Scientist: The target is the YCII-related domain-containing protein from Lentilactobacillus farraginis.

Target sequence: MFFFSLTYKKPISEVEKFLDKHNQYLDSFYQSGHFIFSGRKEPRIGGVILCKANSLKEAENIYHNDPFYKNKIADYNVIEFTPTKANALFKKII

Starting nanobody, numbered sequentially along the chain: EVQLVESGGGVVQPGGSLRLSCVASRIIVSENIFAWYRQTPGNQRDWLATILEEPGAVYADSVKGRFTVSRDNAKNTVYLQMNSLRPEDTALYYCRDISDGYWGQGTLVTVSS

Colleague: Every structure and outcome here is computed, and none is confirmed by experiment.

Scientist: What does E53V/V58R do in the nanobody's CDR2?

Colleague: Predicted binding is stronger. Valine 58 only rests against target H34, whereas arginine also leans on target S32 and hydrogen-bonds to the target backbone at S32, G33 and K52. Its long reach and hydrogen-bond donors may explain the gain, though the mutations come together. V53 keeps glutamate's contacts with target N61, including a backbone hydrogen bond. This candidate becomes the template.

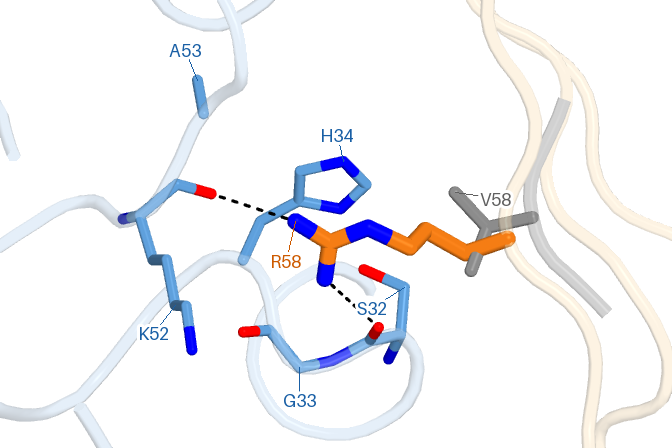
V58R beside target S32, G33, H34 and K52, with the old side chain gray, the new one orange and target residues blue. Throughout, dashed lines are the polar contacts of just the one model drawn; a bond that most other predictions lack is treated as absent in the text.

Scientist: And V53I/D100A/G101R?

Colleague: The modelled interface is about as good as before, so the template stays. In CDR3, previously idle positions engage: R101 forms a salt bridge with target D20, and A100 grazes target Q24. But I53 loses valine's backbone hydrogen bond to target N61, and binder R96 loses its bond to target S28. Gains and losses may cancel.

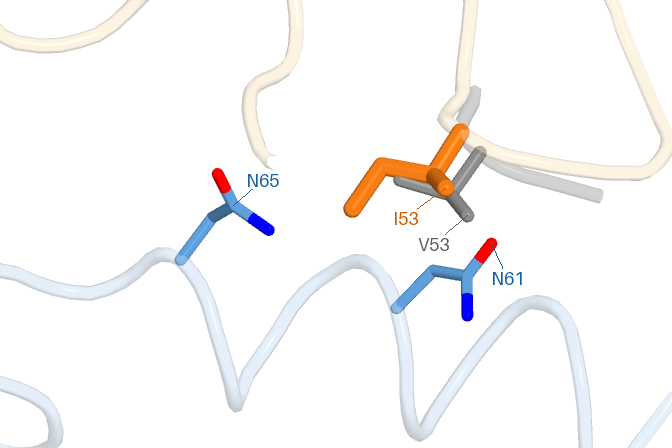
V53I beside target N61 and N65.

Scientist: What about I33L/L52R/S99D, spanning all three CDRs?

Colleague: Predicted binding is far weaker, with no reliable placement of the nanobody. In the template, I33 sits against target F29, N61 and N65, L52 against target F29 and E58, and S99 hydrogen-bonds to target N65. A charge at 52 may suit that partly nonpolar patch poorly, but no mutation is isolated.

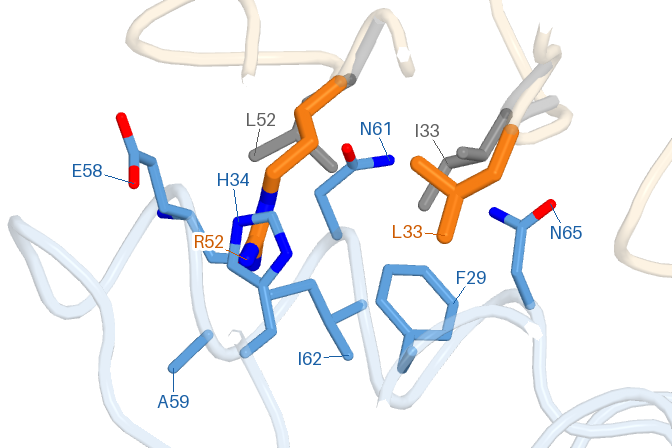
L52R and I33L laid onto the template's pose, near target F29, E58, N61 and N65.

Scientist: Suppose L52R comes with N32G instead?

Colleague: That is expected to hurt badly, and the binding geometry is again uncertain. Binder N32 only brushes target N65 and K70, so suspicion falls on the shared loss of leucine beside target F29. Glycine could also loosen CDR1.

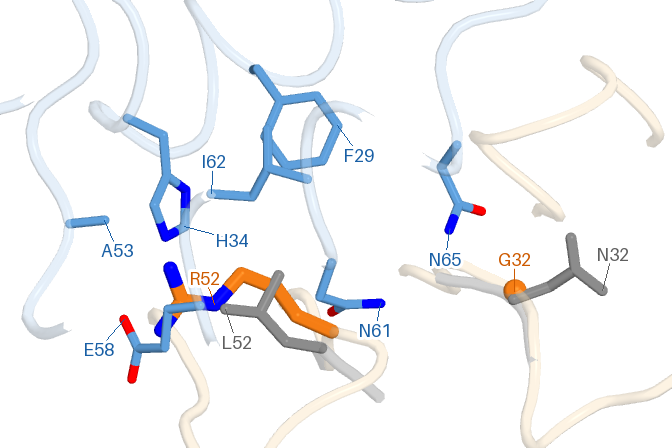
L52R and N32G laid onto the template's pose, near target F29, E58 and N65.

Scientist: How does N32D/R58S fare?

Colleague: The modelled interface deteriorates sharply, leaving no dependable new contacts to inspect. Serine is probably too short for arginine's bonds to the target backbone, while aspartate adds a charge at the interface's edge. Either could matter.

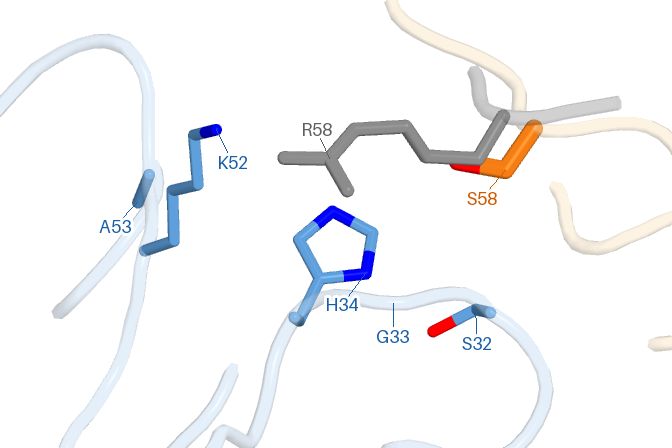
R58S near target S32, G33, H34 and K52.

Scientist: What happens with I33V/P55G?

Colleague: Expected affinity is essentially unchanged, and the template stands. The smaller V33 gives up target N61 but still meets target F29 and N65. In CDR2, G55 loses only proline's faint contact with target E58. Both positions seem to tolerate trimming.

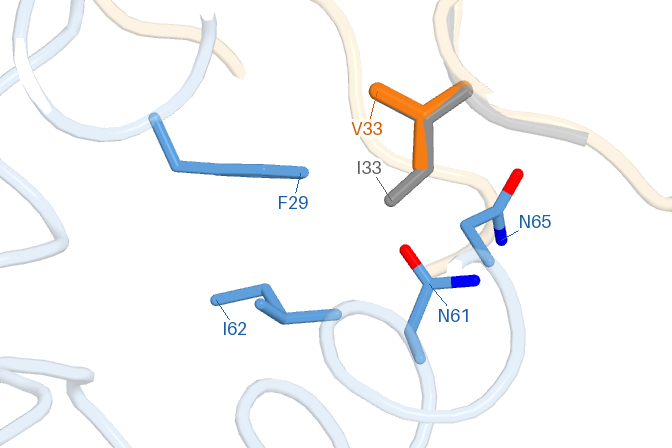
I33V beside target F29, N61 and N65.

Scientist: And I33L/R96I?

Colleague: Predicted binding is about the same, so neither is kept. L33 touches the same target residues as isoleucine, suggesting it was not the main trouble earlier. In CDR3, I96 cannot make arginine's hydrogen bonds to target Q24 and S28, while binder I98 gains contact with target Y25. Those bonds appear dispensable in this candidate.

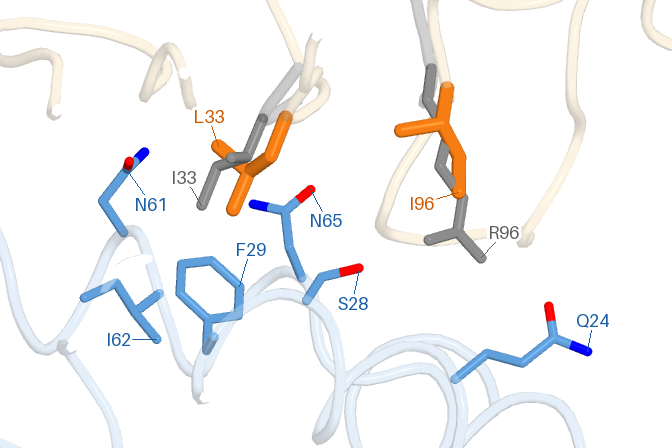
I33L and R96I with target Q24, S28, F29 and N65.

Scientist: What about R96H/I98F in CDR3?

Colleague: They are predicted to diminish binding greatly, and no convincing complex emerges. Since losing R96 was just tolerated, phenylalanine is the likelier problem. Its ring may not fit where isoleucine lies against target S28 and F29, though histidine could contribute.

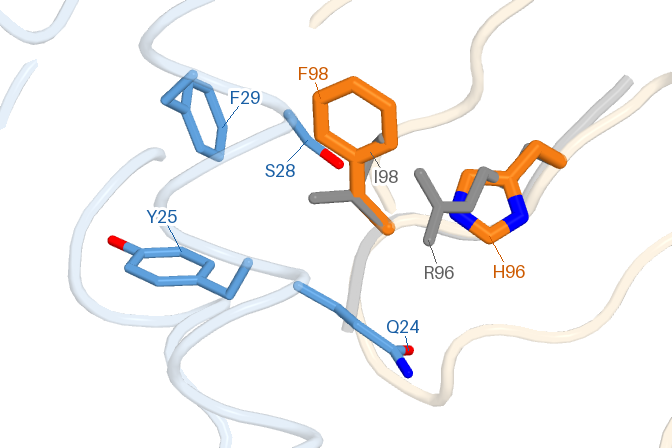
I98F and R96H near target Q24, Y25, S28 and F29.

Scientist: What does N32W/L52F do?

Colleague: It is expected to reduce affinity severely, with the nanobody's position left unresolved. Phenylalanine keeps 52 nonpolar, so shape may matter too beside target F29 and E58. However, tryptophan also puts a large ring where asparagine only skimmed target N65 and K70.

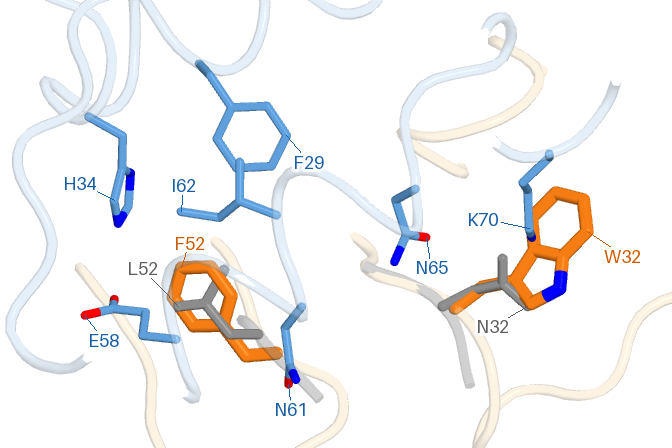
L52F and N32W near target F29, E58, N65 and K70.

Scientist: Next is P55E/R58L/S99D.

Colleague: The modelled interface improves, and the pose shifts. L58 trades arginine's hydrogen bonds for a largely nonpolar seat among target F29, H34, E58 and I62. E55 replaces a marginal proline contact with a salt bridge to target K57. D99 swaps serine's bonds to target N65 for a salt bridge to target K70. Matching acids to lysines while burying leucine plausibly explains the gain, though their shares are unknown. All three enter the template.

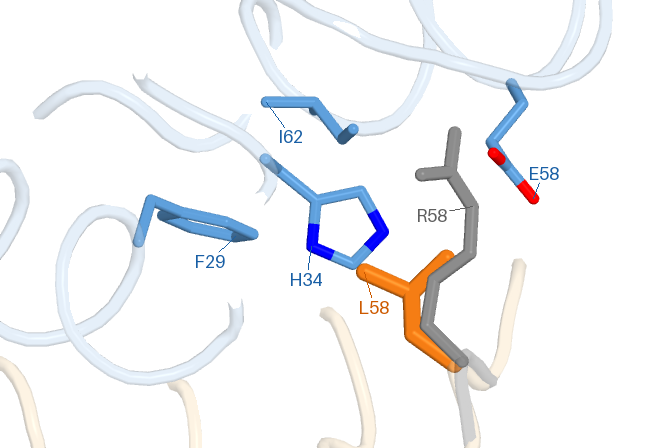
R58L with the old binder laid onto the new pose, beside target F29, H34, E58 and I62.

Scientist: From there, what about I98F/D99R?

Colleague: Predicted binding is much weaker, and no trustworthy arrangement appears. Arginine puts a positive charge where aspartate paired with target K70, which probably repels it. Phenylalanine may also crowd target S28, where isoleucine sat.

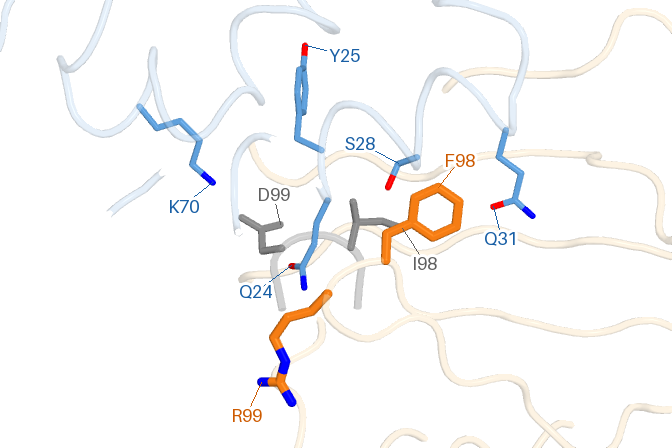
I98F and D99R near target Y25, S28 and K70.

Scientist: And E55Q/L58F?

Colleague: That is expected to hurt, so the template stays. Neutral Q55 loses the salt bridge and only grazes target K57 and N61. F58 reaches the same target residues as leucine, but binder W47, in the framework, loses contact with target H34. The missing charge is a plausible cause, though the larger ring may share responsibility.

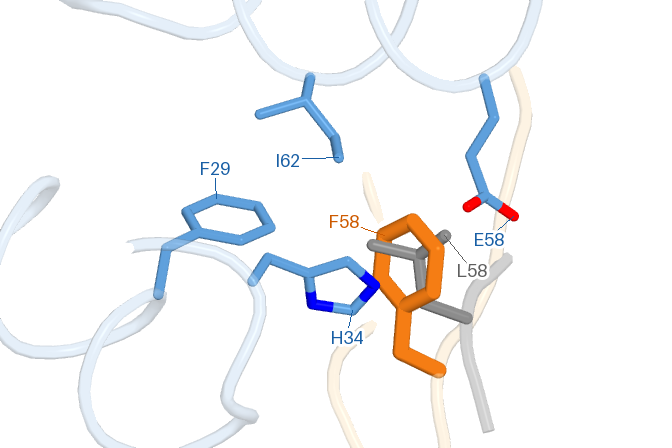
L58F among target F29, H34, E58 and I62.

Scientist: How about I33P/I98V?

Colleague: This candidate is predicted to boost binding and becomes the template. P33 keeps contact with target N65 but loses target Y25, and V98 still rests on target S28. New hydrogen bonds appear elsewhere: binder Y37 to target S28, binder R96 to target Q24's backbone, and binder E31's backbone to target K70. Smaller side chains may let the surfaces settle closer, and proline may stiffen CDR1.

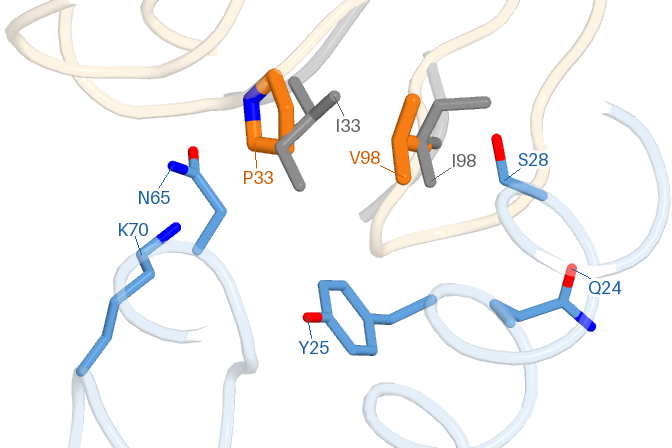
I98V and I33P with target Y25, S28 and N65.

Scientist: What does G56Y/L58R do?

Colleague: The modelled interface deteriorates drastically, with no clear docking position. Arginine served at 58 in the earlier pose, but may not suit leucine's seat by target F29 and I62. Tyrosine also adds bulk to CDR2 where glycine just skirted target N61.

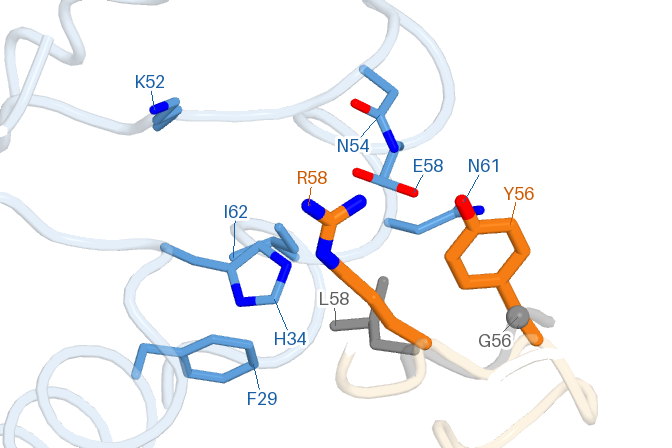
L58R and G56Y laid onto the template's pose, near target F29, H34, N61 and I62.

Scientist: And A35I/L58M/D99S?

Colleague: These are expected to reduce affinity greatly, and the resulting structure is uncertain. Serine cannot keep aspartate's salt bridge to target K70. Methionine replaces the well-seated leucine with a more flexible chain, and isoleucine enlarges a CDR1 alanine close to target S28. Their effects cannot be separated.

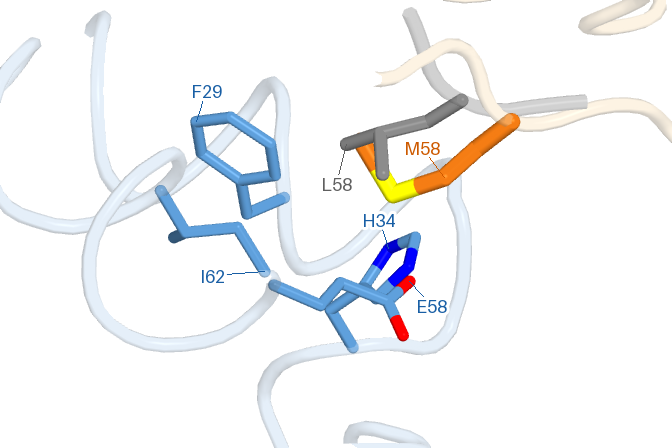
L58M near target F29, H34, E58 and I62.

Scientist: What about L52Y/L58G?

Colleague: Predicted binding is far weaker, without a credible bound structure. Glycine removes the side chain nestled by target F29 and I62. Tyrosine may be too large where L52, since the shift, lies against target N61 and N65.

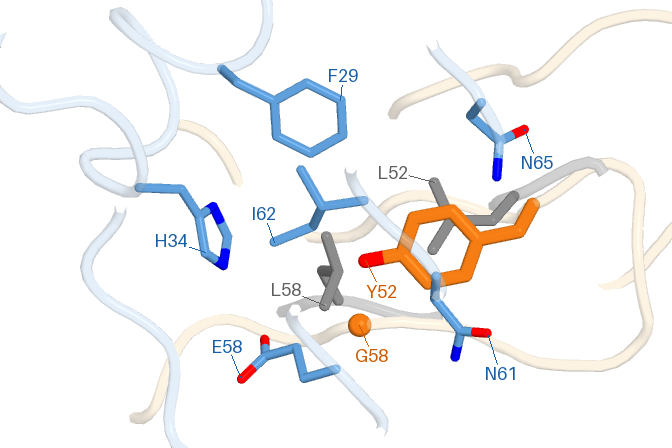
L52Y and L58G near target F29, N61, I62 and N65.

Scientist: How does V53I/V98L fare?

Colleague: It is expected to hurt considerably, although the local contacts largely survive. I53 keeps the backbone hydrogen bond to target N65 and adds contact with target K70, while L98 still meets target S28. Binder Y37 loses its bond to target S28, and binder R96 its bond to target Q24's backbone. Extra bulk may disturb the fit, but new contacts form too, so the size of the drop is unexplained.

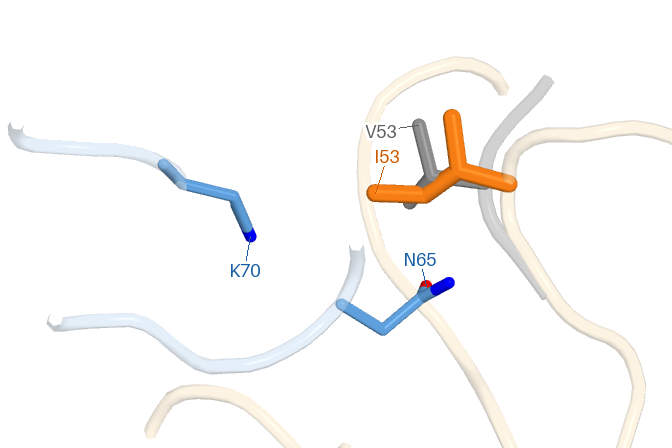
V53I beside target N65 and K70.

Scientist: And L52K/V98I?

Colleague: They are predicted to diminish binding sharply, and the nanobody has no well-defined position. Isoleucine at 98 was compatible with earlier templates, so lysine is the stronger suspect, replacing leucine's snug contact with target N61 and N65 with a flexible, charged chain.

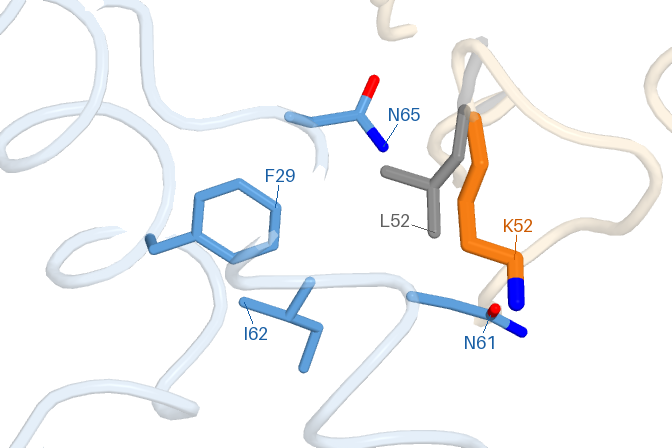
L52K laid onto the template's pose, near target F29, N61 and N65.

Scientist: Which design is best overall?

Colleague: The template carrying I33P/E53V/P55E/V58L/I98V/S99D relative to the start. Its predicted binding is far stronger, and its interface is modelled with confidence.

Final sequence: EVQLVESGGGVVQPGGSLRLSCVASRIIVSENPFAWYRQTPGNQRDWLATILVEEGALYADSVKGRFTVSRDNAKNTVYLQMNSLRPEDTALYYCRDVDDGYWGQGTLVTVSS

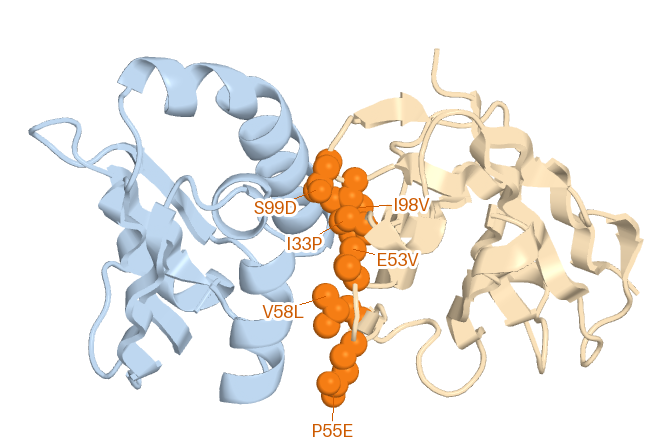
The final complex, with the target pale blue, the binder pale orange and side chains that differ from the start as orange spheres.

Scientist: So what does this target want from a binder?

Colleague: The predictions favor compact nonpolar side chains against its mostly helical face, with acids meeting its lysines. On the binder, that means leucine at 58 beside target F29, H34 and I62, L52 and V53 against target N65, and the small pairing of P33 and V98 by target N65 and S28. Binder E55, D99 and D100 pair with target K57, K70 and K21, respectively. Binder Y37 and R96 supply hydrogen bonds around target Q24, S28 and Q31, while binder W47 covers target S32 and H34.

The predictions argue against replacing binder L52, placing phenylalanine or leucine at 98, shrinking 58 to serine or glycine, and removing the acids at 55 and 99. Every candidate combines mutations, so these preferences are inferences, and those at 58 and 99 seem to depend on the pose and accompanying changes.